Researcher: The target is a DUF3081 domain-containing protein.

Target sequence: MTYVNYLELFNHVITHGTKQDSKSVFEEFSAWNEIDGYTCYLKFKDVTITLMFHSRFSFEYEQESELLAFQKAAKRAFDLIQEQRSAHTELRK

Starting minibinder: GRYIAEYEFFSTDGTPPISEEIYEMIVARLDAAVADWEANERGKMSFTEFQIRFLKEIEAELAQQ

Co-folded model of the target and the binder:
Amino acid sequence: MTYVNYLELFNHVITHGTKQDSKSVFEEFSAWNEIDGYTCYLKFKDVTITLMFHSRFSFEYEQESELLAFQKAAKRAFDLIQEQRSAHTELRK
Amino acid sequence: GRYIAEYEFFSTDGTPPISEEIYEMIVARLDAAVADWEANERGKMSFTEFQIRFLKEIEAELAQQ
């Protein structure tokens, strides 16, 4: 998963998720912004990715297994979103 | 404890997939594009949507080389 892939997933959670307090929630993902508008957060269980300006990102996690679970869940969610987008593109020919 | 792993541009393993020179050029283009977005498109698209568009355009340009 690349920086732009995580941004697309983040944007999907913001767009299609349910608002809960200051966060959007979609399929166990939580997403929110810093007040500066440039820093984005995406959380799954106990792992948070921070998407920073200039295409930098970082993970905060306690155990490697939790990071791997985050990465697997994010990859699956991203692939499903891309499959839906591809299906729409094919139908619009 | 908590662990922090940091990554840059197009990489998930902490190794940049592009040269430092290309990265610096992309950052300079991004900064100029952000100024244009702020002036002309901010009310029409979010910063996240703008970044997605910009980065996909860059990826397409790099793939044509």

Modeller: Nothing here comes from an assay; the structures and all effects on binding are computed.

Researcher: Do Y to R at position 7, E to V at 8, E to F at 38 and T to V at 48 make this a weaker binder?

Modeller: Not weaker, just about equivalent in the prediction, so the starting design remains the current lead. Binder Y7 pairs its backbone with target F57 and rests against F57 and F59, whereas R7 has no lasting contact. Binder A5 switches backbone partner from target F59 to F57, suggesting that the strand compensates by sliding.

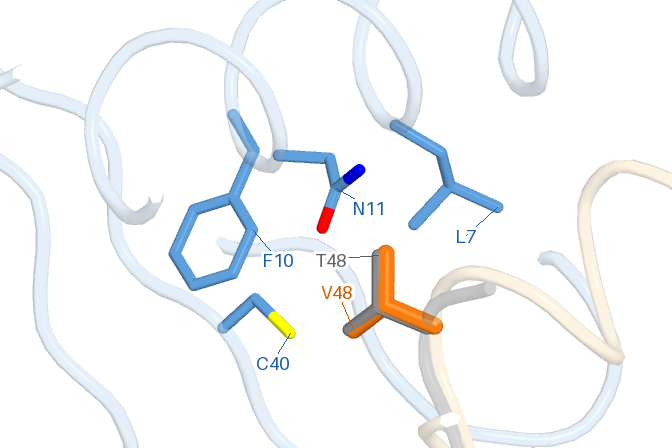
T to V at position 48, with the old side chain gray, the new one orange, and target L7, F10, N11 and C40 blue. Here and below, any dashes link polar atoms that lie close in one sampled model; the text counts only contacts that most of the models share.

Researcher: What consequence do I to V at position 4 and E to Y at 49 have?

Modeller: Essentially none for predicted binding. Either side chain at binder position 4 only grazes target S58 and F59, and Y49 gives up a marginal contact with target N11, so there is probably little to lose.

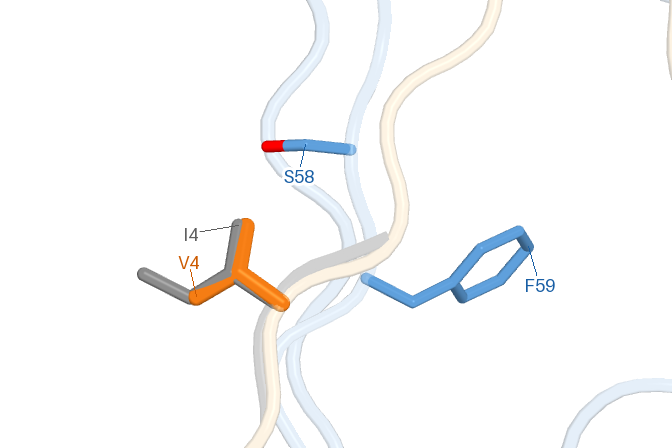
I to V at position 4, with target S58 and F59.

Researcher: Evaluate R to H at position 2, Y to L at 7, E to R at 8 and F to Q at 47.

Modeller: No discernible effect on computed affinity. Binder position 2 trades salt bridges with target E60 and E62 for hydrogen bonds with Y61. Binder Q47 loses target F53 but keeps Y38 and bonds to the G37 backbone. These exchanges may cancel.

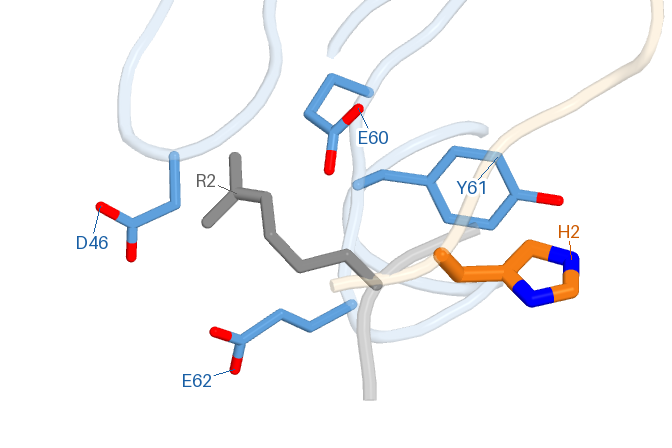
R to H at position 2, with target D46, E60, Y61 and E62.

Researcher: With Y to K at position 7, L to R at 30, D to E at 31 and V to T at 34, does the design retain less affinity than the current lead?

Modeller: Yes, it is predicted to retain less. Binder positions 30 and 34 stop covering target F53, and binder positions 23 and 31 lose their hydrogen bonds to target H54. Although binder R30 bonds to target S55, polar side chains probably suit the F53 ring poorly. No single swap can be blamed.

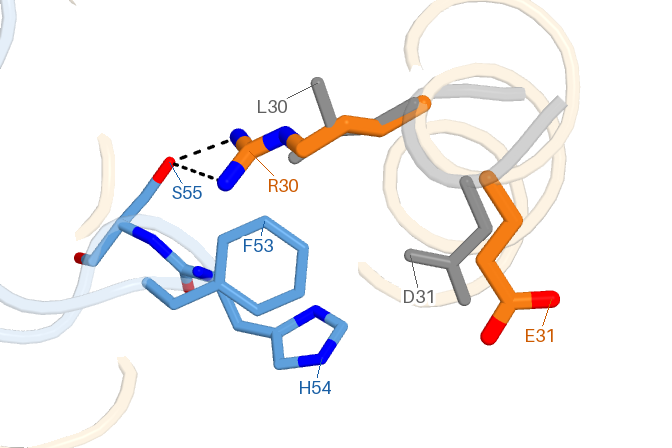
L to R at position 30 and D to E at 31, with target F53, H54 and S55.

Researcher: Are T to V at position 48 and F to W at 50 bad news for binding?

Modeller: Neither good nor bad, as modelled. Binder V48, shaped much like threonine, still sits against target F10 and N11, so the hydroxyl seems dispensable. Neither ring at binder position 50 engages the target consistently here.

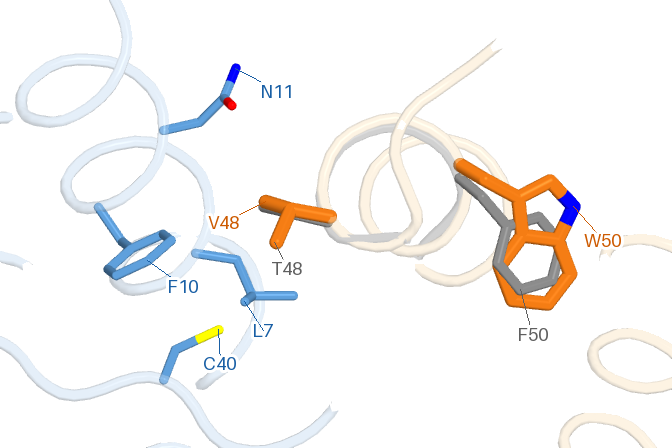
T to V at position 48 and F to W at 50, with target L7, F10, N11 and C40.

Researcher: Characterise the effect of E to Q at position 6 and Y to L at 7.

Modeller: Neutral: predicted binding is about unaltered. Binder position 6 moves from target S58 to R56, and binder L7 disengages. The strand appears to pair in a shifted register, with binder G1 bonding to target Y61 and binder Y3 to target F59.

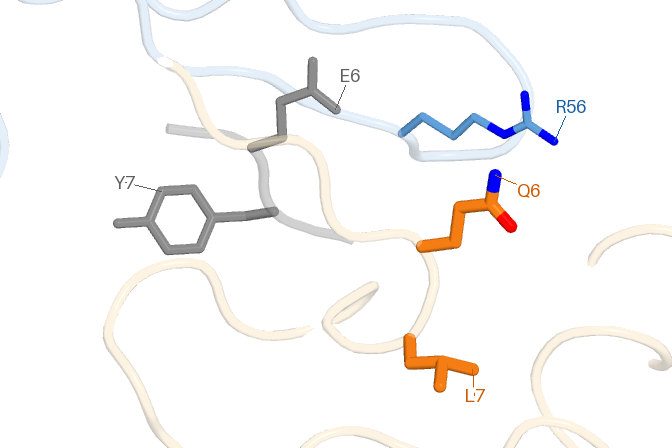
E to Q at position 6 and Y to L at 7, with target R56 and the old binder laid onto the new pose.

Researcher: Do Y to F at position 3 and S to R at 11 weaken the binder?

Modeller: No, it is predicted to be equivalent. Binder F3 keeps the backbone bond to target Y61 and the packing against Y61 and E62, which apparently need no hydroxyl. Binder position 11 only brushes target F57 either way.

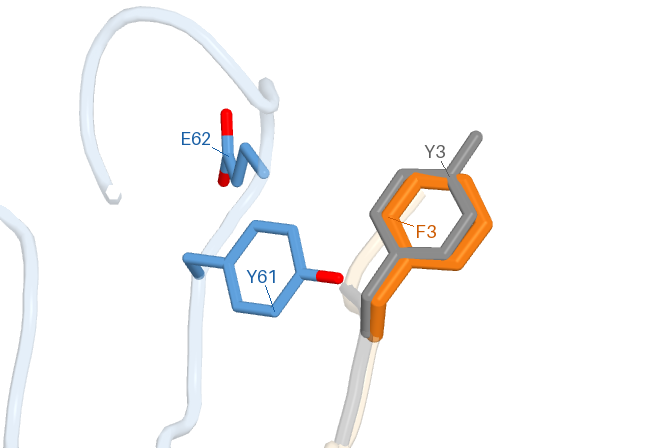
Y to F at position 3, with target Y61 and E62.

Researcher: What follows from Y to R at position 3 and Y to L at 7?

Modeller: Expected binding is much the same. Yet binder position 3 loses its backbone bond to target Y61, position 7 its bond to target F57, and binder F9 its bond to target S55. The contacts don't explain this tolerance.

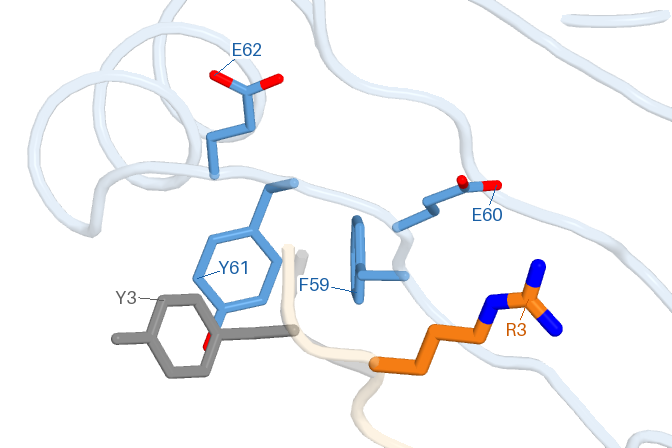
Y to R at position 3, with target F59, E60, Y61 and E62.

Researcher: Evaluate G to K at position 1 and E to L at 49.

Modeller: No discernible effect on modelled affinity. Both positions stay on the fringe of the interface, and binder K1 forms no salt bridge with the nearby target E62.

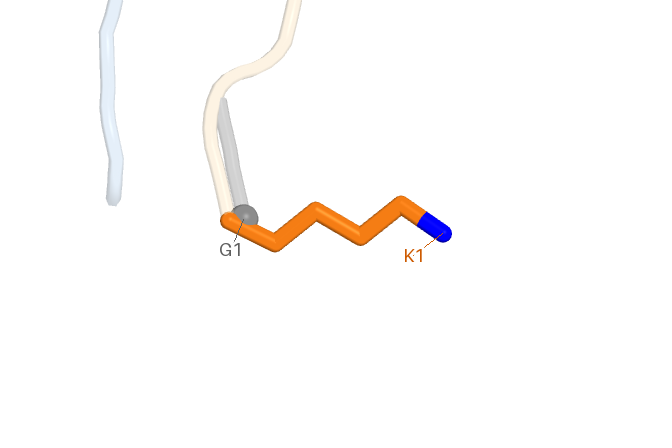
G to K at position 1, with no target residue close enough to draw.

Researcher: Does the design with L to V at position 55 and E to D at 59 retain less affinity?

Modeller: Yes, less by prediction. In the current lead, binder L55 nestles against target Y3 and V4, while binder E59 skims target T2 and V4. Shorter valine may fail to reach that hydrophobic patch, but this is tentative: the swaps come together, and the new design cannot be placed reliably on the target.

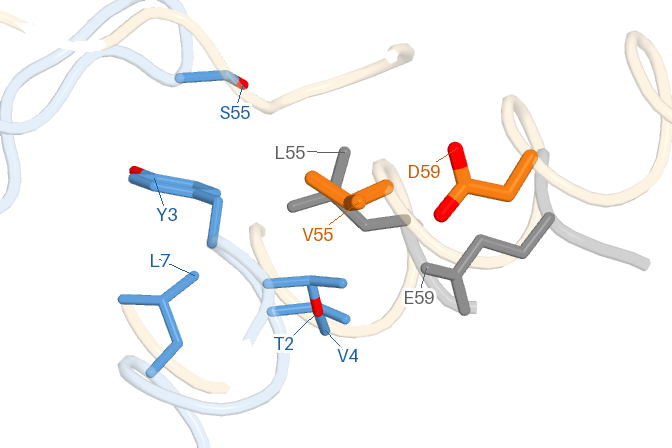
L to V at position 55 and E to D at 59, with target T2, Y3, V4, L7 and S55.

Researcher: Are E to Y at position 6, Y to Q at 7, F to T at 10 and T to G at 48 bad news?

Modeller: Yes, bad news for predicted binding. Binder Y6 takes over Y7's contacts with target F57 and F59, but binder F9 lets go of target S55. Binder G48, lacking a side chain, loses target F10 and N11 and may also loosen its helix. Any of these could contribute.

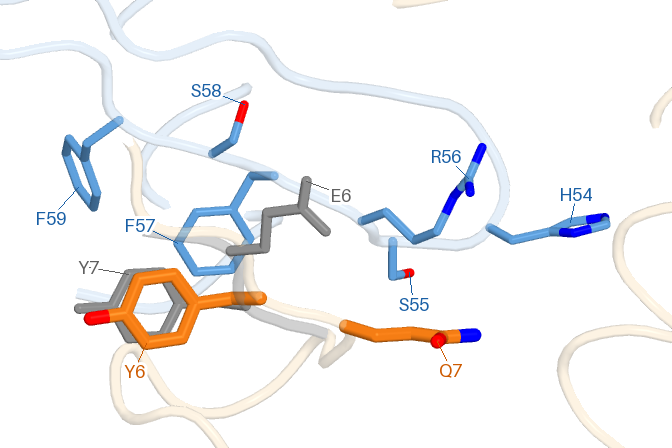
E to Y at position 6 and Y to Q at 7, with target H54 through F59.

Researcher: Characterise Y to F at position 3, E to R at 8, W to Y at 37 and F to W at 50.

Modeller: Favourable: computed binding improves, and this becomes the current lead, carrying all four swaps forward. The contacts offer no clear reason. Binder F3 holds target Y61 and E62 as before, binder R8 stays peripheral, and binder Y37 and W50 make no persistent contact.

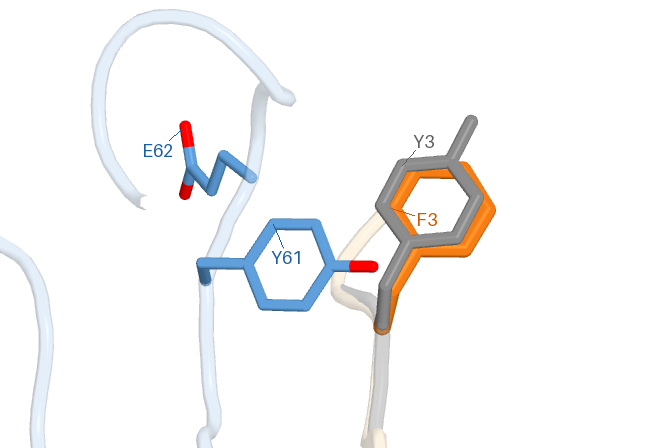
Y to F at position 3, with target Y61 and E62.

Researcher: Do Y to R at position 7, F to Y at 9, F to Y at 47 and E to W at 59 make a weaker binder?

Modeller: Yes, weaker in the prediction, so they are dropped. Binder position 9 loses backbone bonds to target Y3 and S55, position 7 its bond to target F57, and position 59 its hydrogen bond to target T2. Since an earlier design tolerates binder R7, the other swaps are likelier causes, though none is isolated.

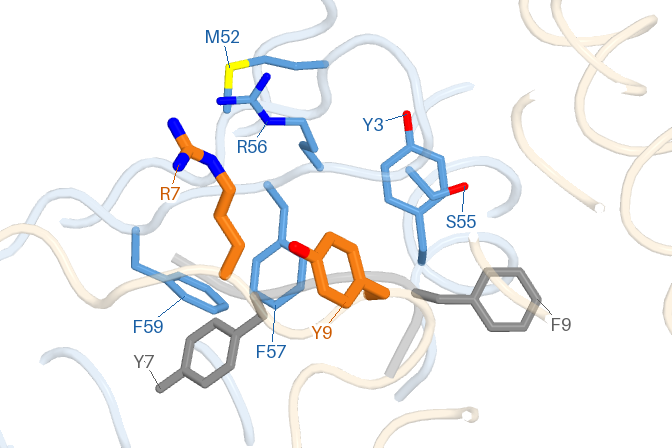
Y to R at position 7 and F to Y at 9, with target Y3, M52, S55, R56, F57 and F59.

Researcher: What consequence do L to Q at position 30 and F to P at 47 have?

Modeller: Predicted binding becomes stronger, and both swaps join the current lead. Binder Q30 keeps leucine's contacts with target F53 and H54. Binder P47 leaves target F53 and lies against G37 and Y38. Binder E38 and W50 now meet target Y38, and binder R42 bonds to the backbone of target D36. Compact proline may let this target loop settle closer, but the gain belongs to the pair.

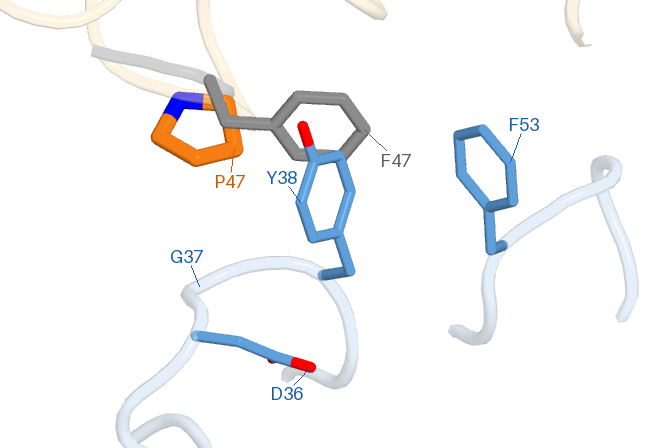
F to P at position 47, with target D36, G37, Y38 and F53.

Researcher: Evaluate F to L at position 3 and V to A at 27.

Modeller: No discernible effect on expected affinity, so the current lead stands. Binder L3 still pairs with and leans on target Y61, while binder A27 still touches target H54, joined by binder Y23. Smaller nonpolar side chains seem sufficient here.

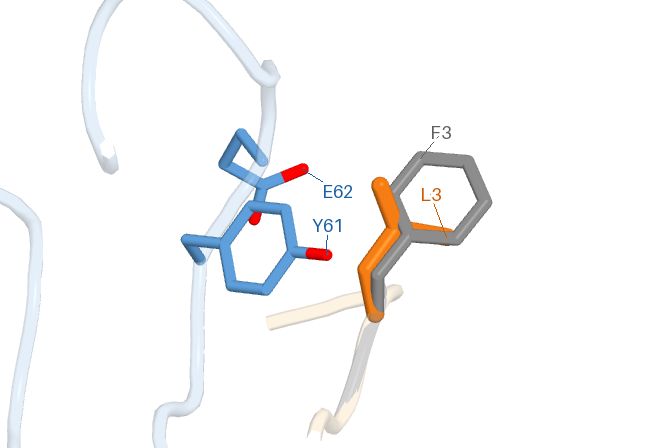
F to L at position 3, with target Y61 and E62.

Researcher: With F to G at position 3, E to V at 38, I to R at 52 and K to R at 56, is less affinity retained?

Modeller: Yes, far less, as modelled. Binder G3 keeps only its backbone bond to target Y61, and binder V38 loses the hydrogen bond and packing with target Y38. Binder R56 preserves the salt bridge to target E8. Binder R52 adds another, but abandons target L7 and approaches the like-charged target R85. Lost packing and repulsion plausibly outweigh the extra bridge.

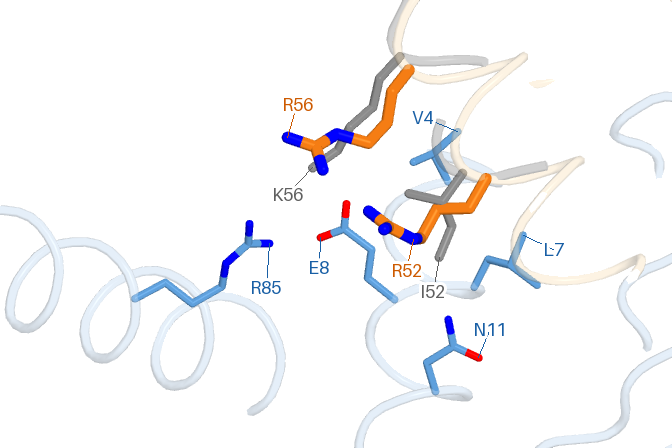
I to R at position 52 and K to R at 56, with target V4, L7, E8, N11 and R85.

Researcher: Which design is best overall?

Modeller: The one carrying F3, R8, Q30, Y37, P47 and W50. It is predicted to bind far better than the start, with a confidently modelled interface.

Final sequence: GRFIAEYRFFSTDGTPPISEEIYEMIVARQDAAVADYEANERGKMSPTEWQIRFLKEIEAELAQQ

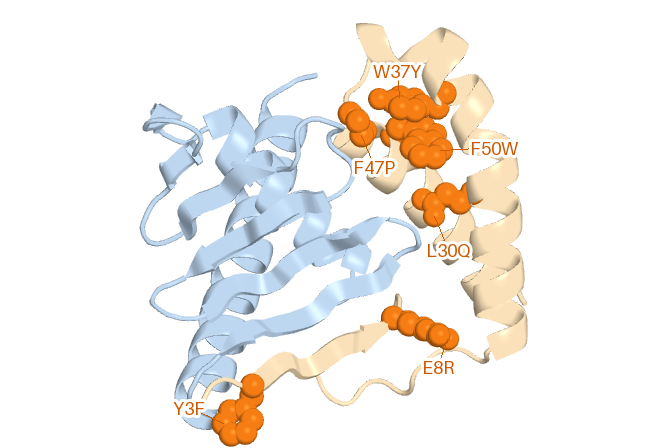
The whole final complex, with the target pale blue, the binder pale orange and side chains that differ from the start as orange spheres.

Researcher: What does this target want from a binder?

Modeller: The predictions favour a strand whose backbone pairs with target Y61, F59 and F57 through binder positions 3, 5 and 7, followed by F9. Side chains at 3 and 7 can vary considerably.

Around target F53 and H54, they favour binder leucine or glutamine at 30, hydrogen-bonding D31 and nonpolar V34. The best design also covers the target loop from D36 to Y38, using the binder's compact P47, aromatic W50 and hydrogen-bonding E38 and R42.

Against the target helix from Y3 to N11, they favour binder threonine or valine at 48, hydrophobic I52 and L55, and a positive charge at 56 facing target E8.

The swaps to avoid are inferred from combinations: arginine at binder position 30 with threonine at 34, tyrosine at 9, glycine at 3 or 48, valine at 38 or 55, and arginine at 52, close to target R85.